The starting design was an 89-residue minibinder with two helices joined by a loop, set against a helical stretch of a DUF904 domain-containing protein.

Target sequence: MNEEQFKEAINNILMLQNNNDHNFQILQAQIDNLQKQLNELNDLKEMFRLPKAQNKDRKLFDEQE

Starting binder: SEIERLRRAVRTLLRVIRILLRIIRAILREVEAAEEAAAEAEPEPEEEEPRPTLEEMRRILKIAQTRQREGKASLERAEDKLDELARRQ

Here is the predicted structure of the unmutated complex.
Amino acid sequence: MNEEQFKEAINNILMLQNNNDHNFQILQAQIDNLQKQLNELNDLKEMFRLPKAQNKDRKLFDEQE
Amino acid sequence: SEIERLRRAVRTLLRVIRILLRIIRAILREVEAAEEAAAEAEPEPEEEEPRPTLEEMRRILKIAQTRQREGKASLERAEDKLDELARRQ
């Protein structure tokens, strides 16, 4: 491999690495946001799973079943 | 689902990393072969064109390889996180 070929190969690797790193940073932010949304959903699920709440949801559930 | 979209995106980035690692390893093999040939041969004409030494080429490739291995580990942790979130859903 000559110097020009090596420089071109390294530039291509760096471009792909930088693009991949950029996309991963965006993806990490989306994952963190999804975790936040799922935590909020779990709070709602806990409300239905409390023994008293589940008993009252059983009456509402009978309407749906 | 959003989790499945994110899992596919992580896998796509992992495929890019695996391709980059294969490319980096292939170039490293060429540099190593050139180093072996140079050890058996007379000194090369070095000053007609600016070129990095084989030692510098190896150093640059090892840095790129390390960067990609670290990125792979980070993406694998993200994949594990998404797998965990999928089980909660």

The binder's first helix laid L6, L13, L20, I24 and I27 along the target, from target Q30 back to its N-terminus. The second ran the other way, from M57 on target F6 to L85 on target L38. Every structure and binding outcome here was computed, not measured. Residues belong to the binder unless marked as the target's, and each trial was made on the best design so far, called the parent sequence.

## Trial 1: L85I

L85, late in the second helix, rested on target L38. With L85I included, the binder was predicted to track the parent sequence closely, and the swap was not kept. I85 touched target L34 and L38, while I3 lost target L34. A similarly sized aliphatic side chain apparently served equally well.

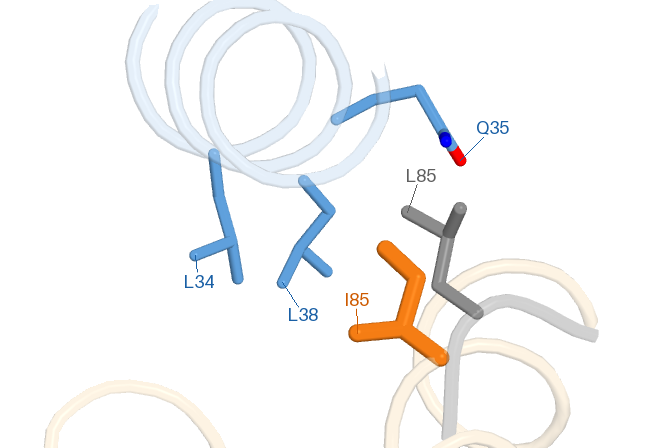
L85I beside target L34, Q35 and L38, with the old side chain gray, the new one orange and target residues blue. The close-ups each come from a single predicted structure, whose polar contacts are dashed; the text goes by what most predictions agree on, which may be fewer bonds.

## Trial 2: I24F and K81G

I24 lay against target I13, and K81 hydrogen-bonded to target Q35. When I24F and K81G were made together, predicted binding fell sharply. No reliable pose emerged, so contacts could not explain the drop, and this trial could not apportion it between the swaps.

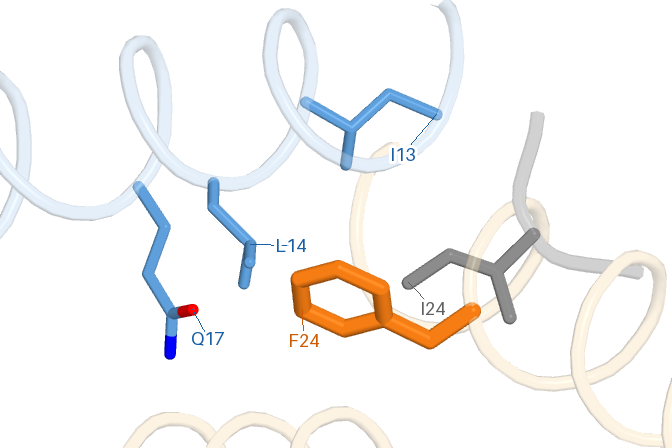
I24F with target I13, L14 and Q17.

## Trial 3: V16R and I27L

In the first helix, V16 touched target N20, and I27 touched target M1 and F6. The computed outlook for V16R with I27L was negative. R16 still met target N20, but L27 lost target F6, and the backbone hydrogen bond between L13 and target N20 disappeared. Either swap could have loosened the fit.

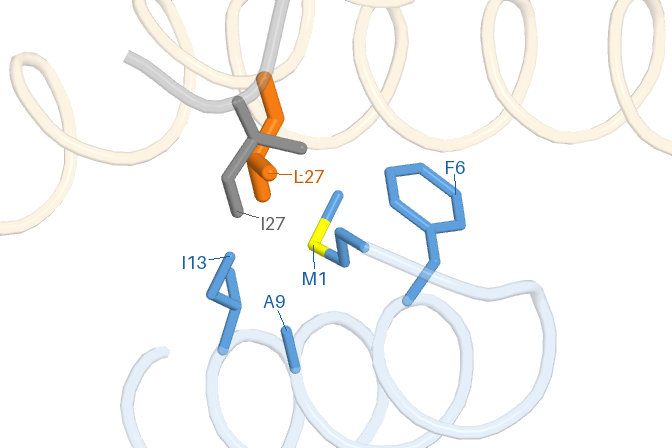
I27L with target M1, F6, A9 and I13.

## Trial 4: V10S and A64H

V10 only grazed target L27, while A64, in the second helix, had a backbone hydrogen bond with target Q17. V10S with A64H strengthened predicted binding, and both entered the parent sequence.

S10 remained marginal, but H64 lay against target I13, L14 and Q17 and hydrogen-bonded to that glutamine. A ring able to cover nonpolar surface while offering a polar nitrogen plausibly suited this mixed patch, although neither swap was tested alone.

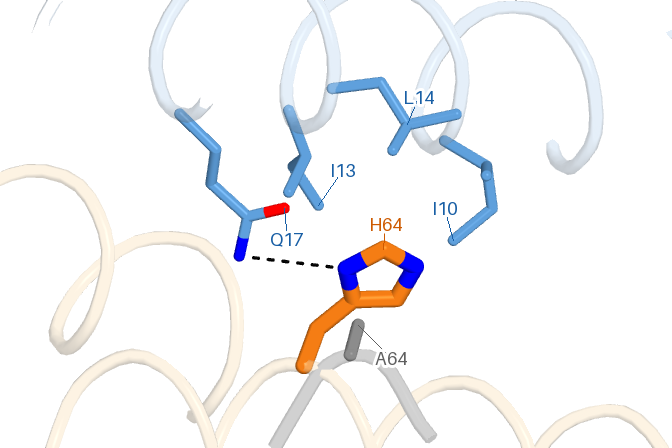
A64H with target I10, I13, L14 and Q17.

## Trial 5: A78G

A78 sat in the second helix, just within reach of target F24, Q28 and I31. For this binder, A78G hindered predicted binding. G78 retained only a faint contact with target I31, and the distant I24 lost target I13. Glycine probably made the helix less stable, besides removing a methyl group from the interface.

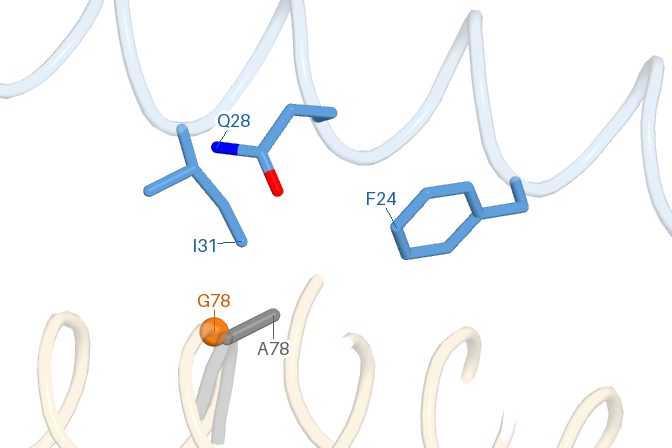
A78G with target F24, Q28 and I31.

## Trial 6: L82A

L82 was seated against target I31. The computed call for L82A was much weaker binding than the parent sequence. A82 hardly reached that isoleucine, and I3 lost target L34. Alanine was likely too short to maintain an important hydrophobic contact.

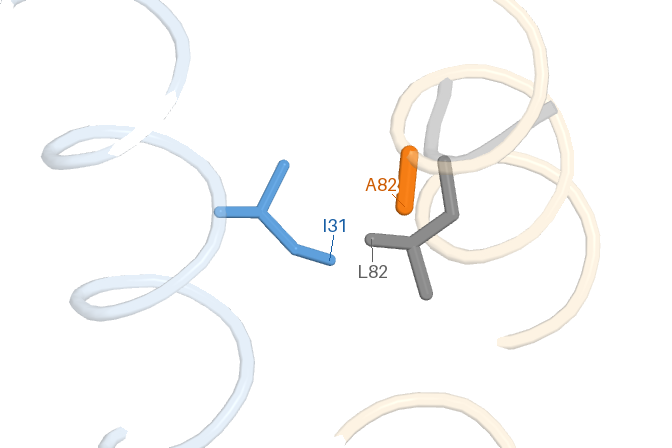
L82A with target I31.

## Trial 7: I17N and P52H

I17 brushed target N20, and P52, in the loop, rested on target E3. With I17N and P52H included, the binder was expected to match the parent sequence, which was retained. N17 stayed peripheral and H52 had no lasting contact, while Q68 gained a hydrogen bond to target Q17. Neither swapped position seemed to carry much in this pose.

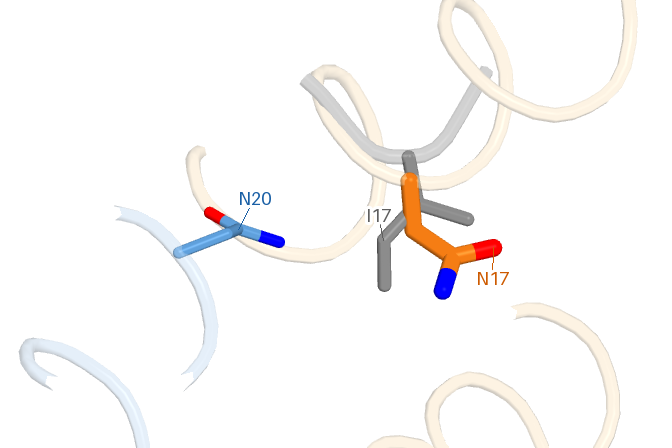
I17N with target N20.

## Trial 8: K81R

K81 touched target I31 and Q35, hydrogen-bonding to the latter. When K81R was made, predicted binding stayed about level, so lysine remained. R81 hydrogen-bonded to target Q28 and Q35 and formed a salt bridge with target D32. The added polar contacts may have repaid only the cost of shedding water and ordering a long side chain.

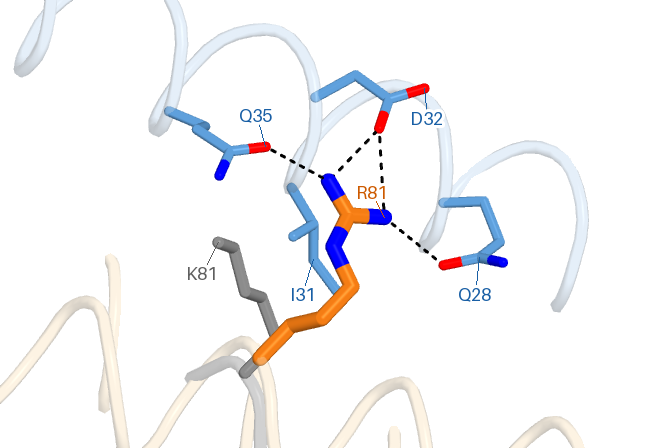
K81R with target Q28, I31, D32 and Q35.

## Trial 9: L85Y

L85 now lay across target L34, Q35 and L38. The modelled outlook for L85Y was unfavorable. Y85 kept those neighbors and added a hydrogen bond to target Q35, but K81 lost its packing against target I31 and Q35. The ring perhaps crowded a site that accommodated leucine or isoleucine.

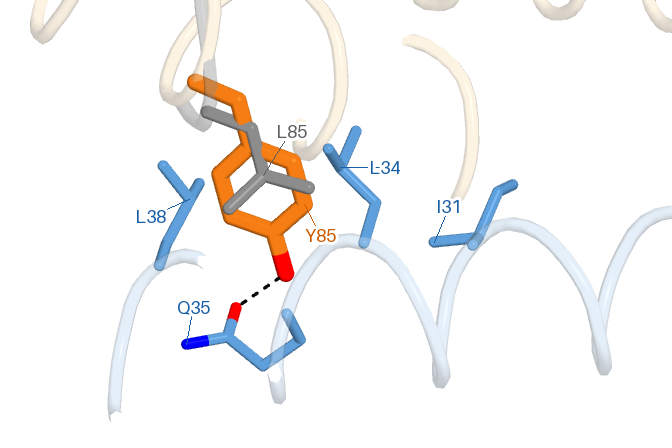
L85Y with target I31, L34, Q35 and L38.

## Trial 10: I24F

I24, the first-helix neighbor of target I13, was this time changed alone. I24F greatly weakened predicted binding. F24 held no stable target contact, suggesting that the rigid ring could not fit where isoleucine had. This swap might therefore have sufficed for the drop in trial 2, though the effect of K81G remained unknown.

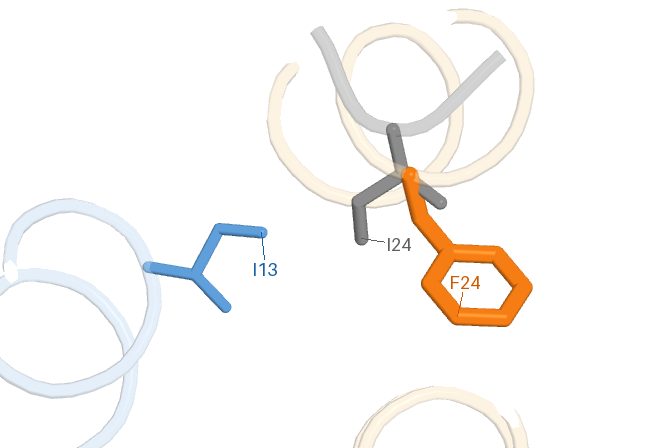
I24F with target I13.

## Trial 11: R67I

R67, in the second helix, leaned on target Q17. R67I was roughly neutral for predicted binding and was not carried forward. I67 scarcely reached that glutamine and H64 stopped packing against it, but Q68 gained a hydrogen bond to it. Arginine's charge and length appeared dispensable here.

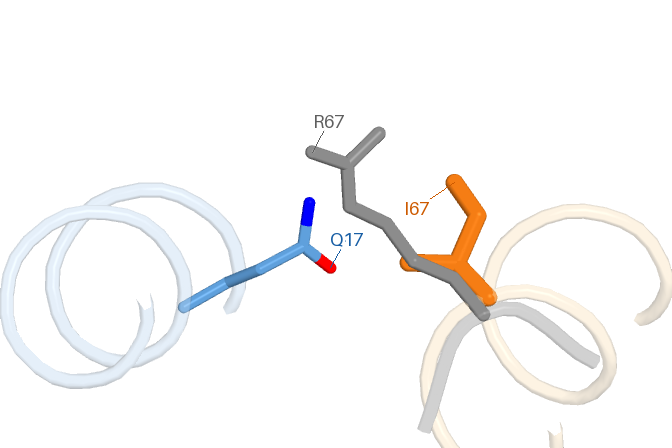
R67I with target Q17.

## Trial 12: L85G and R88Y

L85 covered target L34, Q35 and L38, while R88, in the tail, skimmed target Q35 and N39. The prediction for L85G with R88Y was far weaker binding. G85 only grazed target L38, Y88 found no steady partner, and K81 exchanged target Q35 for a salt bridge with target D32. Losing leucine's packing and helical support was a likely cause, but it was not isolated.

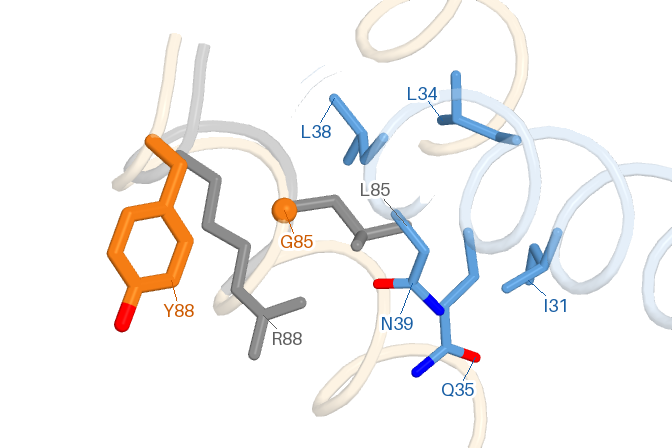
L85G and R88Y with target I31, L34, Q35, L38 and N39.

## Trial 13: R51S

R51, in the connecting loop, had a glancing contact with target E3. With R51S included, the binder was predicted to stay close to the parent sequence, which stood. S51 made no persistent contact, and Q68 gained a hydrogen bond to target Q17. The opposite charges at this edge seemingly contributed little.

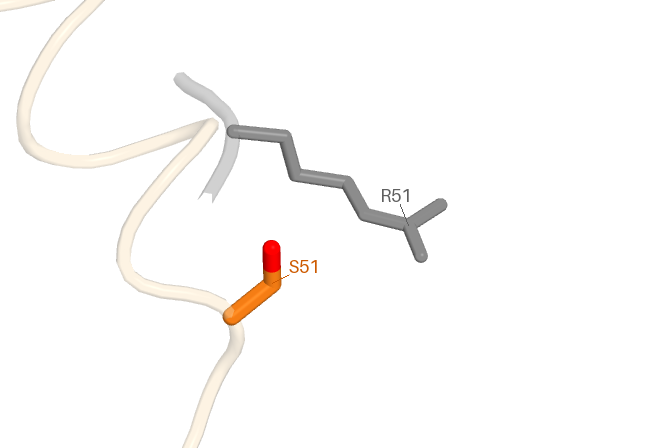
R51S, with the old binder laid onto the new pose and no target residue near enough to draw.

## Trial 14: R67N

R67 still rested against target Q17. When R67N was made, predicted binding went down. N67 made only slight contact with that glutamine, just as I67 had, so this contact did not explain the difference. Asparagine's poor fit to helices was one possible reason.

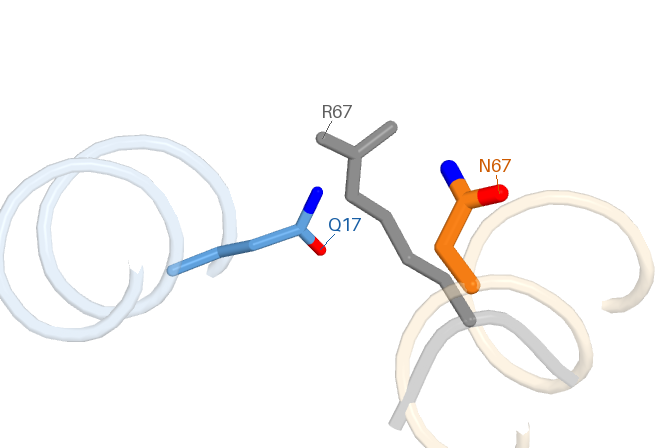
R67N with target Q17.

## Trial 15: L20N

L20, midway along the first helix, touched target I13, L16 and Q17. The computed call for L20N was improved binding, and the swap joined the parent sequence.

Binder N20 met target L16 and hydrogen-bonded to target N20, and the pose shifted. E2 and I3 reached target Q37, I3 also met target L38, and L13 left target F24. Pairing the two amides may have favored a new alignment of the helices, so the gain probably reflected more than the local bond.

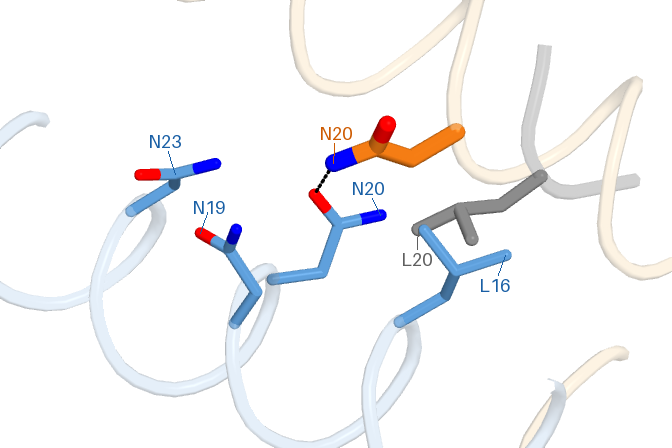
L20N with target L16, N19, N20 and N23, the old binder laid onto the new pose.

## Trial 16: I17S

In the shifted pose, I17 lay against target N20, N23 and F24. The predicted outlook for I17S was negative. S17 merely brushed target N20, and the binder moved again, with E2 and I3 leaving target Q37. Position 17 had tolerated a polar residue while peripheral in trial 7, but now seemed to need isoleucine's nonpolar bulk.

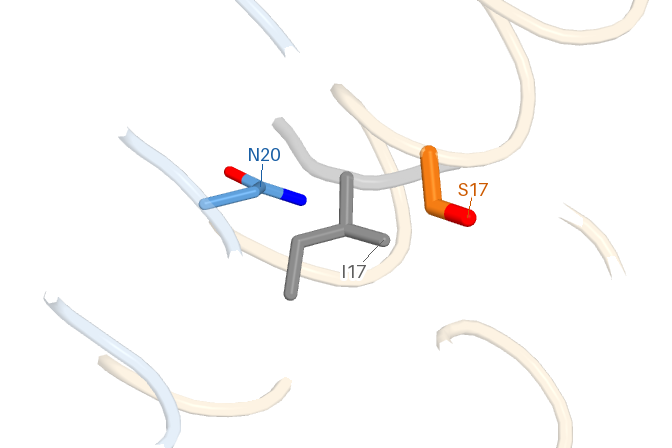
I17S with target N20, the old binder laid onto the new pose.

## Trial 17: L14S

L14 sat against target L27. L14S weakened modelled binding. S14 had no steady contact, and the pose changed so that L6 met target L27 and I31, while the binder's N-terminus lost target Q37 and L38. The leucine pair had probably helped to hold the parent's alignment.

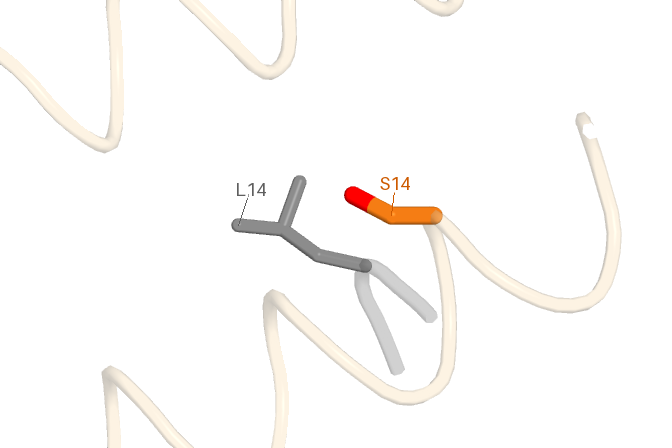
L14S, with the old binder laid onto the new pose and no target residue near enough to draw.

## Trial 18: L14F and R67N

L14 touched target L27, while R67 touched target Q17 and formed a salt bridge with target D21. Together, L14F and R67N hindered predicted binding. F14 found no stable partner, N67 lacked the bridge, and the pose shifted off target Q37. Both swaps could have contributed, since R67N alone had been unfavorable in the earlier pose and L14F was never isolated.

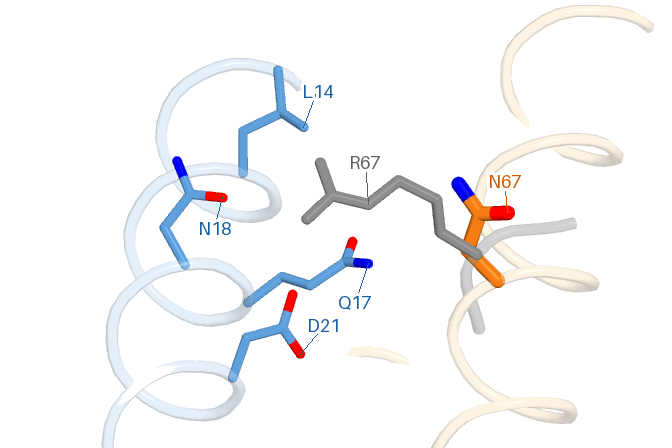
R67N with target L14, Q17, N18 and D21.

## Trial 19: E2Y and I3V

At the start of the first helix, E2 touched target Q37, and I3 touched target Q37 and L38. The computed call for E2Y with I3V was weaker binding than the parent sequence. The pose moved, leaving Y2 grazing target Q30 and V3 grazing target L34. The original pair may have secured this end, though their separate roles were unresolved.

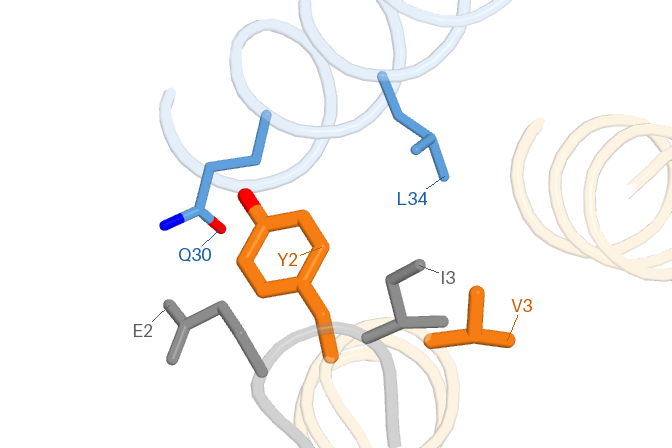
E2Y and I3V with target Q30 and L34, the old binder laid onto the new pose.

## The final design

The best design came from trial 15 and carried V10S, A64H and L20N. It was predicted to bind far better than the start, with a confidently modelled interface.

Final binder: SEIERLRRASRTLLRVIRINLRIIRAILREVEAAEEAAAEAEPEPEEEEPRPTLEEMRRILKIHQTRQREGKASLERAEDKLDELARRQ

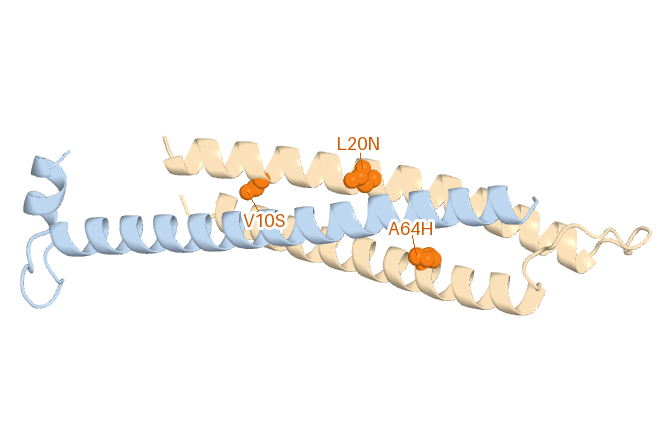
The final complex, with the target pale blue, the binder pale orange and side chains that differ from the start as orange spheres.

## What the target wants

The predictions favored aliphatic side chains along the target's hydrophobic stripe: L14 on target L27, I17 on target F24, I24 on target I13, L82 on target I31, and leucine or isoleucine at position 85 on target L38. Polar residues fitted where they met target amides, with S10 bonding to target Q30, binder N20 to target N20, and H64 to target Q17 while also covering target I10, I13 and L14. Loop positions 51 and 52 were tolerant in the earlier pose, and extra polar contacts at position 81 brought no clear gain.

The predictions disfavored aromatic rings at binder positions 24 and 85, short side chains at 14, 17 and 82, glycine or asparagine at the second-helix sites tried, and the joint replacement of E2 and I3. Overall, they favored intact helices with closely fitted aliphatic packing, interrupted by polar groups where the target offered a partner.